The target is a bacterial histidine kinase.

Target sequence: MTFQELQPKVTELLSQGGISRDEKLKNLCGLLSDTISHYDWVGFYFADHETRTLHLGPYVGAETDHTVIPFGKGICGQVAESNANFVVPDVKAQDNYIACSLTVKSEIVVPLFVHGKNIGQIDIDSHVLDPFTKEDETFLEFVNQEVAKLF

Starting nanobody, numbered sequentially: QVQLVESGGGLVQAGGSLRLSCAASGRTFSIYAMGWFRQAQGKEREFVATINWKSGRTYYTNSVKGRFTISRDDATNTVYLQMNSLKPEDTAIYYCAAKVGKSGFLPWKPDEYDYWGQGTQVTVSS

Co-folded model of the target and the binder:
Amino acid sequence: MTFQELQPKVTELLSQGGISRDEKLKNLCGLLSDTISHYDWVGFYFADHETRTLHLGPYVGAETDHTVIPFGKGICGQVAESNANFVVPDVKAQDNYIACSLTVKSEIVVPLFVHGKNIGQIDIDSHVLDPFTKEDETFLEFVNQEVAKLF
Amino acid sequence: QVQLVESGGGLVQAGGSLRLSCAASGRTFSIYAMGWFRQAQGKEREFVATINWKSGRTYYTNSVKGRFTISRDDATNTVYLQMNSLKPEDTAIYYCAAKVGKSGFLPWKPDEYDYWGQGTQVTVSS
Repeated sequence: MTFQELQPKVTELLSQGGISRDEKLKNLCGLLSDTISHYDWVGFYFADHETRTLHLGPYVGAETDHTVIPFGKGICGQVAESNANFVVPDVKAQDNYIACSLTVKSEIVVPLFVHGKNIGQIDIDSHVLDPFTKEDETFLEFVNQEVAKLF
Repeated sequence: QVQLVESGGGLVQAGGSLRLSCAASGRTFSIYAMGWFRQAQGKEREFVATINWKSGRTYYTNSVKGRFTISRDDATNTVYLQMNSLKPEDTAIYYCAAKVGKSGFLPWKPDEYDYWGQGTQVTVSS
């Protein structure tokens, strides 16, 4: 399934009635991880600008102890400050990396903007080296645009 | 081609339990997900539960969460629905459904599924 074919399914999933926003986001993480072979961990972090920390939201994949990440720390914390996508082809090449699992080899983080404010991010871990392309970035930007409508 | 055969339906008193089975045969290597829908008399077919065959991830409609459990047996290509704490509102014909081939689907939508079983009646008396 191409990213273009997956887009309308993302939109329809997020429009589902009768369930909470967090449940929609967890279902979205499941859809992405089940559909895209290199999306081994998919989750959201939400920014608390008063404390300058990211807080783990809905996710699928291996359990993690990184439930609170300070701004500036790790790949996710850097995105919270830069407001820009961060594509990491090889996590071992990053000095500022918070190791989650021995099997994680690469990561992409795309900030989530609502009315121009960075309120969080989508975080994708992969067990494959250098799997993320511009198409992944474009798709995840689309995903976050749709997610933003829930806030 | 995939064929689906349900079994395990019947009459049970409220608060009781039933276990439904659905065996898949034919070109089962292409199965991506299997699940259960139900149709009460005079109503449209509604989603109950689905399991993704590769990931094991499960999805449930809200009214059955905590009471129903979907599971699979990879060796026999069989999906099960364990139904506990049954209520009269659970009375319906239960249909097994399978999605094949292409990844990415919305589990609650019947038109996402390619193959359907004949249905098995579940009747819950008060």

All structures here are computed, and whether a substitution strengthens, weakens or preserves binding is likewise predicted rather than measured.

## Round 1: Ser55 and Pro107

Once p.Ser55Thr in CDR2 and p.Pro107Phe in CDR3 are adopted, the binder is predicted to bind more tightly. Thr55 keeps serine's hydrogen bond to target Asp34 and adds packing, plausibly through its extra methyl group. Phe107 rests against target Asn27, whereas proline had no steady partner. Either substitution could be responsible, and both carry forward.

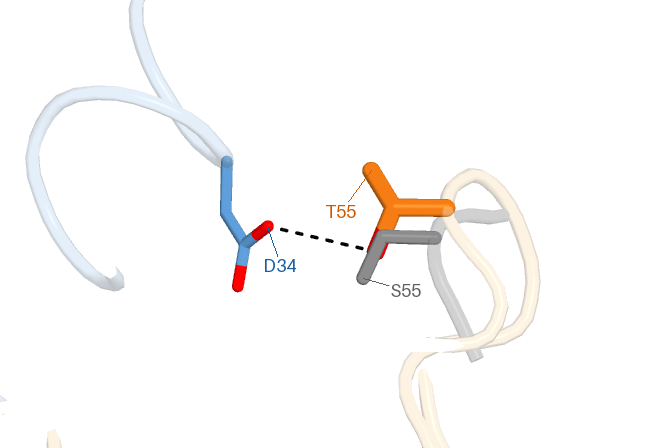
p.Ser55Thr beside target Asp34, with the old side chain gray, the new one orange and target residues blue. In every panel, a dashed line is a polar contact in that particular model; the text counts only contacts that most of the models share.

## Round 2: Phe29 and Asp111

Introduced together, p.Phe29Asp in CDR1 and p.Asp111Glu in CDR3 leave predicted affinity about the same. Neither position steadily contacts the target, before or after. Binder Thr55 loses its hydrogen bond to target Asp34, while framework Asn62 gains one to the backbone of target Gly18. Neither substitution is kept.

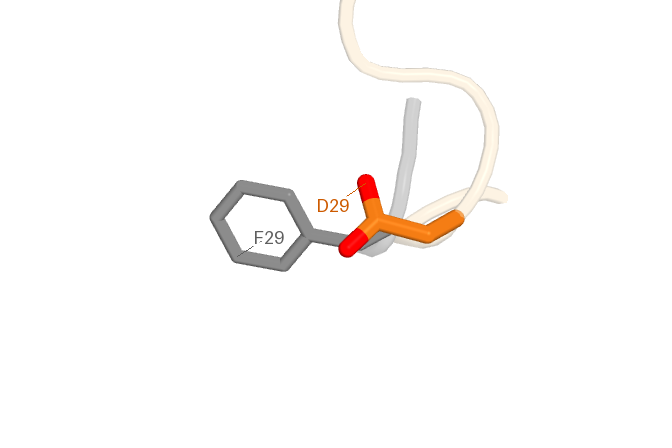
p.Phe29Asp, with no target residue close enough to draw.

## Round 3: Gly104

When introduced into CDR3, p.Gly104Leu greatly impairs predicted binding. Glycine only grazes the target, while leucine packs against target Leu6, Lys9, Leu31 and Thr35 and makes a backbone hydrogen bond to Thr35. These added contacts do not explain the loss, though leucine may be too bulky to sit here without strain. Gly104 stays.

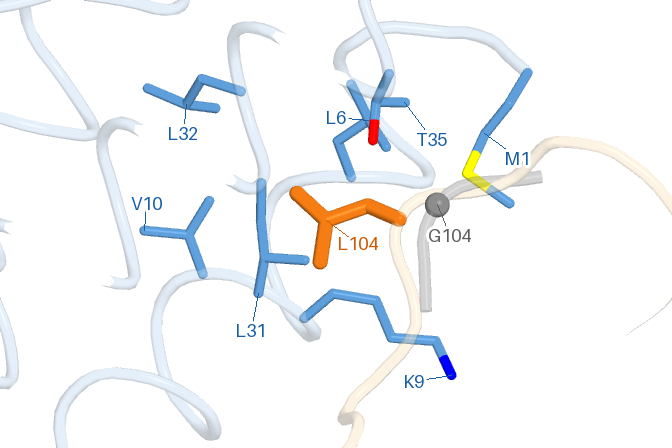
p.Gly104Leu among target residues including Leu6, Lys9, Leu31 and Thr35.

## Round 4: Tyr32

Once p.Tyr32Lys is adopted in CDR1, the binder is expected to bind more tightly. Tyrosine's hydrogen bond to the backbone of target Asp34 disappears, and lysine finds no steady partner. Elsewhere, binder Asn52 gains packing against Asp34 as Arg57 loses it, and binder Lys102 forms a salt bridge with target Glu5. The benefit may therefore be indirect. This becomes the best design so far.

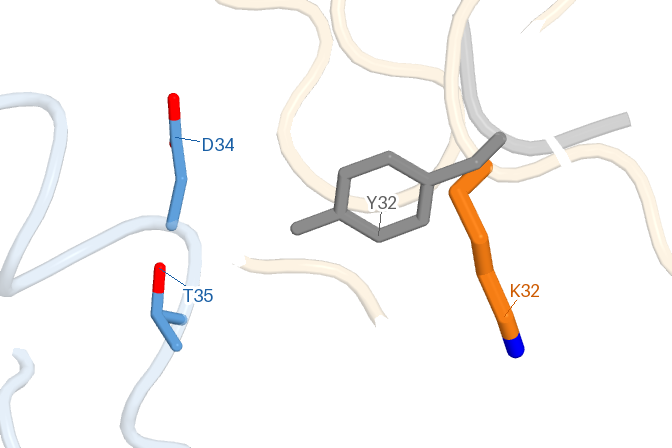
p.Tyr32Lys near target Asp34 and Thr35.

## Round 5: Tyr59 and Leu106

Introduced together, p.Tyr59Lys in CDR2 and p.Leu106Tyr in CDR3 severely compromise predicted affinity. Previously, Tyr59 hydrogen-bonded to target Asp34, and Leu106 lay against target Lys9, Glu12 and Leu13. The variant cannot be placed reliably on the target, so its contacts are unknown and the blame cannot be divided. Both are discarded.

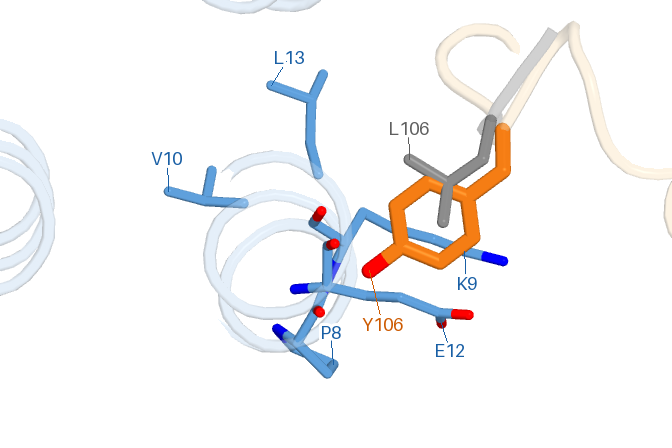
p.Leu106Tyr near target Lys9, Glu12 and Leu13, with the variant laid onto the earlier design's pose.

## Round 6: Ser103

When introduced into CDR3, p.Ser103Leu impairs predicted binding. Serine brushes target Asp34 and Thr35, and leucine merely adds a glancing contact with target Met1. Neighboring Gly104 gains a backbone hydrogen bond to Thr35. The contacts offer no clear cause, although a hydrophobic side chain left unburied has little to contribute. Ser103 stays.

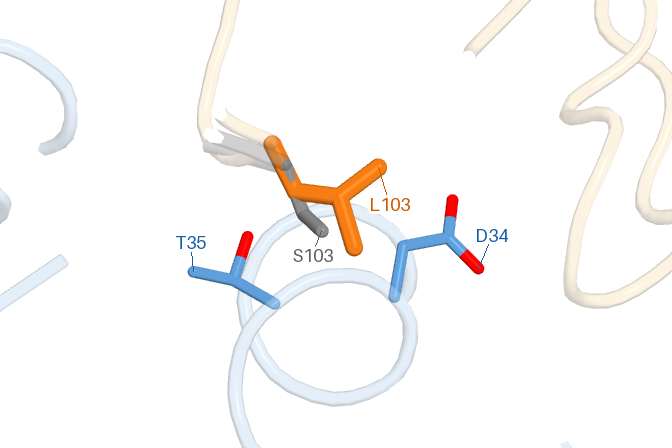
p.Ser103Leu beside target Asp34 and Thr35.

## Round 7: Asp111

Once p.Asp111Glu is made on its own, the binder is predicted to bind much as before. The substitution lengthens this CDR3 side chain and preserves its charge, but neither form steadily touches the target. It is not kept.

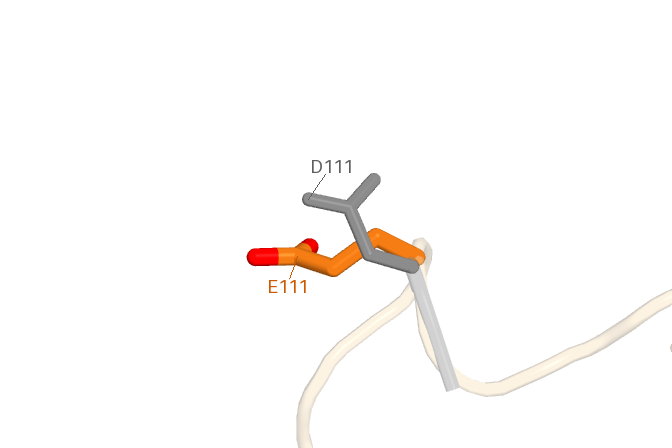
p.Asp111Glu, with no target residue near enough to show.

## Round 8: Tyr59

Introduced into CDR2, p.Tyr59Gln lowers predicted affinity. Tyrosine's hydrogen bond to target Asp34 is lost, and glutamine only skims target Asn27. Binder Asn52 and Thr55 also lose their hold on Asp34. This suggests that the long, rigid tyrosine steadies a whole cluster of contacts in a way a flexible polar side chain cannot. Tyr59 stays.

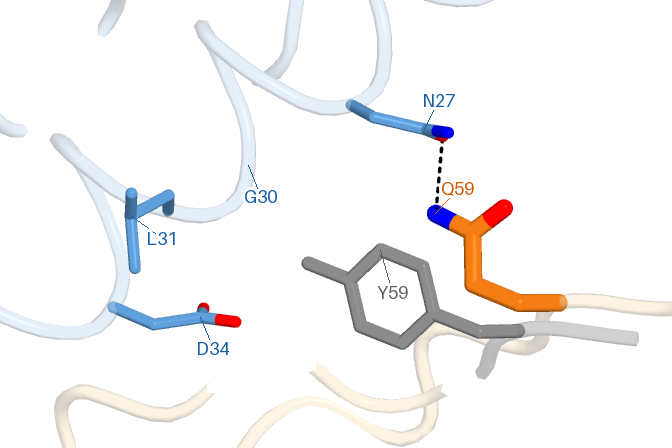
p.Tyr59Gln with target Asn27, Gly30, Leu31 and Asp34.

## Round 9: Lys54

When introduced into CDR2, p.Lys54Ser has essentially no effect on predicted binding. Lysine hardly reaches target Ser37, and the shorter serine has no steady contact, so there seems little to lose. The substitution is not kept.

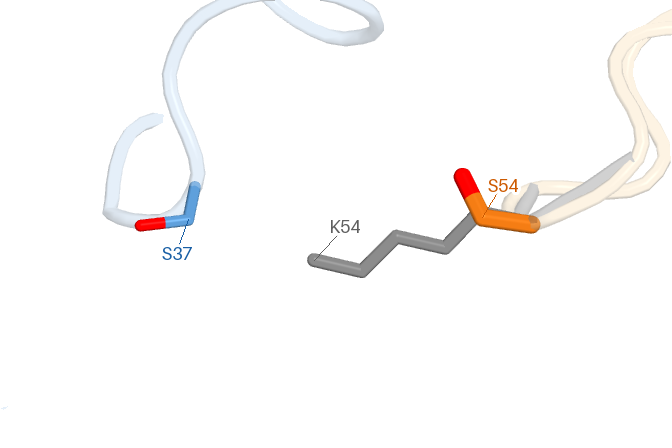
p.Lys54Ser near target Ser37.

## Round 10: Ser103 and Gly104

Once p.Ser103Asp and p.Gly104Pro are made in CDR3, the binder is expected to bind about as before. Asp103 loses serine's faint contacts, while Pro104 nestles against target Glu5, Leu6, Lys9 and Thr35. However, the salt bridge from binder Lys102 to Glu5 breaks, and binder Glu112 approaches the like-charged target Glu12. Gains and losses may cancel, and compact proline may fit where leucine did not. Neither substitution carries forward.

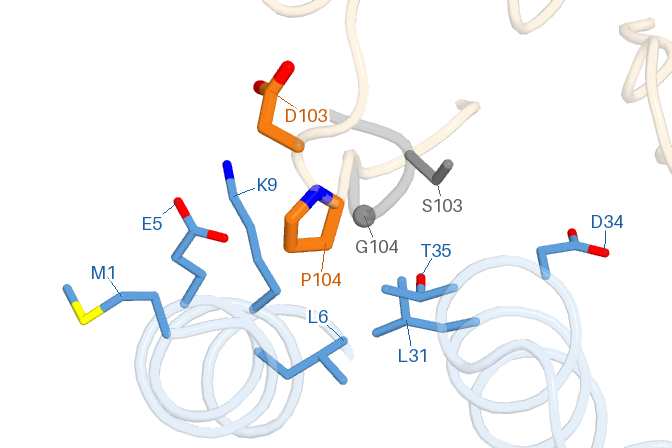
p.Ser103Asp and p.Gly104Pro with target residues including Glu5, Leu6, Lys9, Asp34 and Thr35.

## Round 11: Arg57

Introduced into CDR2, p.Arg57Asn improves predicted affinity. Arginine formed a salt bridge with target Asp34 and leaned on target Val60, whereas asparagine simply hydrogen-bonds to Asp34. A short, neutral donor may fit better among the side chains already surrounding that carboxylate, and it has less flexibility to lose on binding. Asn57 joins the best design so far.

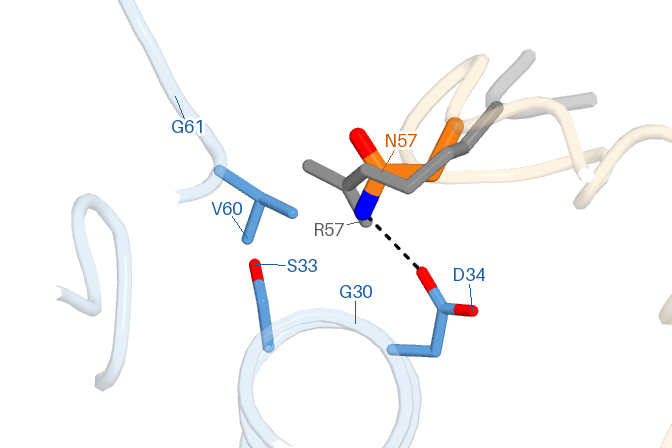
p.Arg57Asn with target residues including Asp34 and Val60.

## Round 12: Phe29 and Trp108

When introduced together, p.Phe29Asp in CDR1 and p.Trp108Tyr in CDR3 have little effect on predicted binding. Position 29 again stays clear of the target. Tryptophan covered target Leu13 and Gln16, while the smaller tyrosine keeps only Gln16, and binder Lys102 slips off target Met1. Apparently the lost packing is dispensable in this pairing. Neither substitution is kept.

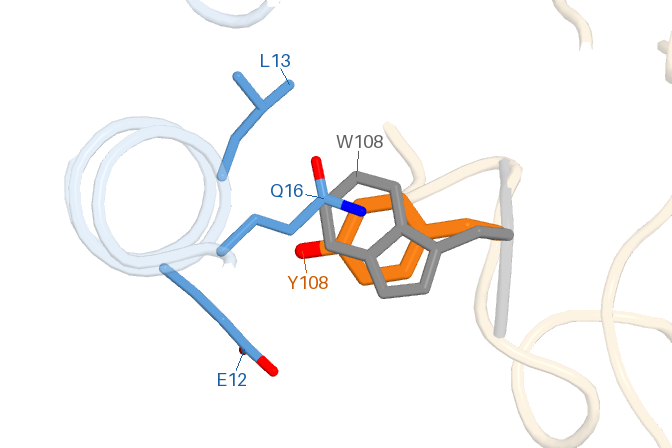
p.Trp108Tyr beside target Glu12, Leu13 and Gln16.

## Round 13: Thr55 and Lys109

Once p.Thr55Phe in CDR2 and p.Lys109His in CDR3 are made, the binder is predicted to bind far more loosely. Phe55, lacking a hydroxyl, abandons target Asp34 and lies against target Asp40. At position 109, a salt bridge and packing with target Glu12 shrink to a hydrogen bond, consistent with histidine being shorter and mostly neutral.

Binder Tyr59 and Asn62 also lose hydrogen bonds to target Gly30 and Glu23, respectively, and new contacts from binder Lys54 evidently fail to compensate. Either substitution could drive the loss, and both are discarded.

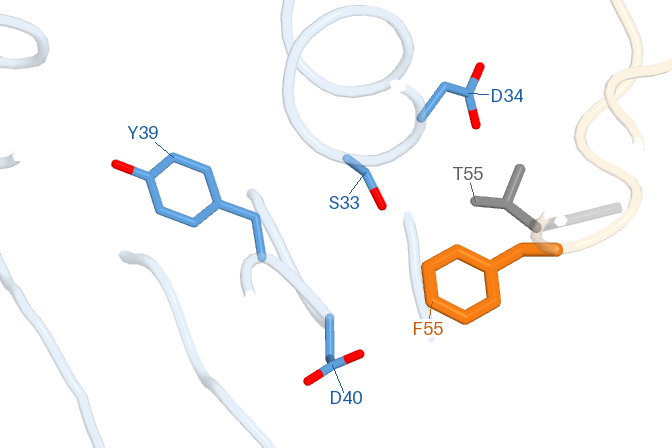
p.Thr55Phe with target Ser33, Asp34, Tyr39 and Asp40.

## Round 14: Thr58

Introduced into CDR2, p.Thr58Glu leaves predicted affinity essentially unchanged. Although both its neighbors engage target Asp34, position 58 has no steady target contact as either residue, which probably explains its tolerance of a new charge. Thr58 stays.

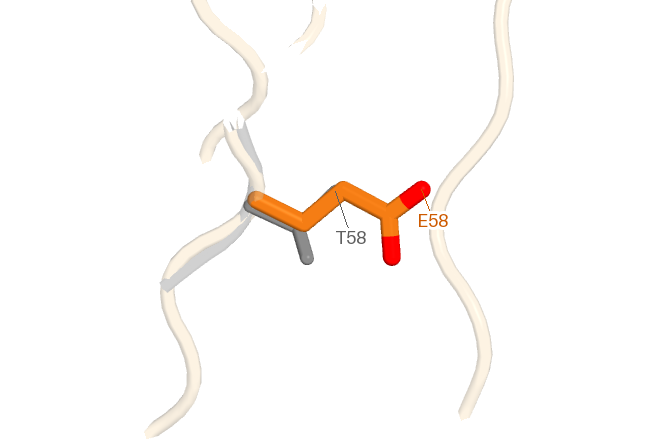
p.Thr58Glu, with no target residue within drawing range.

## Round 15: Leu106

When introduced into CDR3, p.Leu106Gln greatly impairs predicted binding. Leucine packed against target Lys9, Glu12 and Leu13. The variant takes a different pose, with glutamine touching and hydrogen-bonding to target Thr2. The original site probably needs a nonpolar side chain against Leu13 and the carbon stems of its charged neighbors. Leu106 stays.

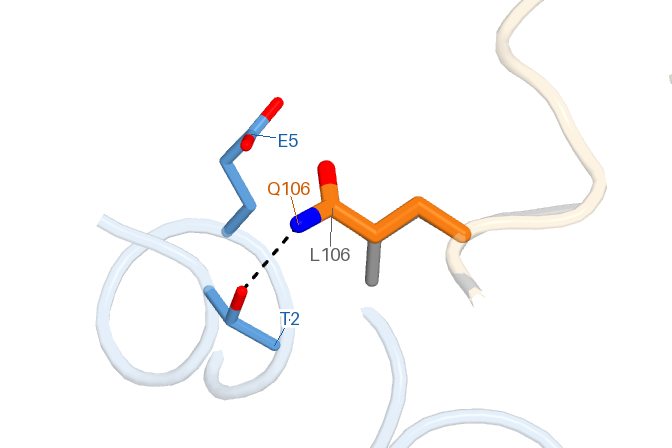
p.Leu106Gln near target Thr2 and Glu5, with the old binder laid onto the new pose.

## What the predictions favor

The best design overall comes from round 11 and carries p.Tyr32Lys, p.Ser55Thr, p.Arg57Asn and p.Pro107Phe. It is predicted to bind far better than the starting nanobody, and its interface is modelled with confidence.

Final sequence: QVQLVESGGGLVQAGGSLRLSCAASGRTFSIKAMGWFRQAQGKEREFVATINWKTGNTYYTNSVKGRFTISRDDATNTVYLQMNSLKPEDTAIYYCAAKVGKSGFLFWKPDEYDYWGQGTQVTVSS

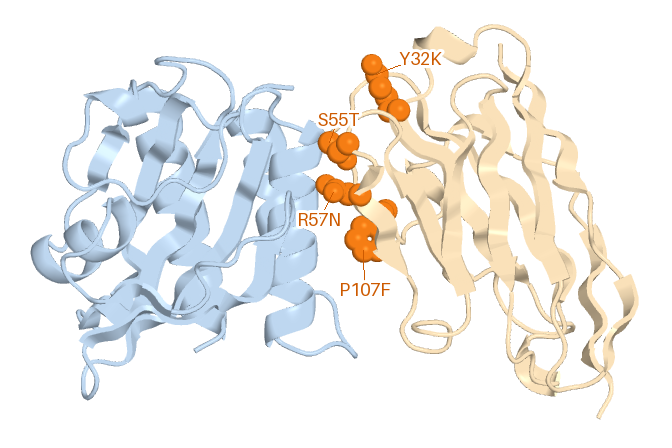
The final complex, with the target pale blue, the binder pale orange and side chains that differ from the start shown as orange spheres.

Around the target's helical Asp34, the predictions favor neutral hydrogen-bond donors: binder Thr55, Asn57 and Tyr59, with Asn52 packed alongside. Tyr59 also bonds to the backbone of target Gly30.

Along the target helix bearing Lys9, Glu12 and Leu13, they favor nonpolar Leu106 and an aromatic residue at binder position 108. Nearby, binder Phe107 covers target Asn27, though it is never tested alone.

Complementary charges complete the modelled interface. Binder Lys65, Lys102 and Lys109 pair with target Glu23, Glu5 and Glu12, respectively, and binder Glu112 pairs with target Lys9. Binder Asn62 adds a hydrogen bond to Glu23. At binder position 32, lysine is favored over tyrosine despite making no steady contact, while positions 29, 54, 58 and 111 tolerate the substitutions tried.

The predictions argue against leucine at binder position 103 or 104, glutamine in place of Tyr59 or Leu106, and the pairings of Lys59 with Tyr106 and Phe55 with His109.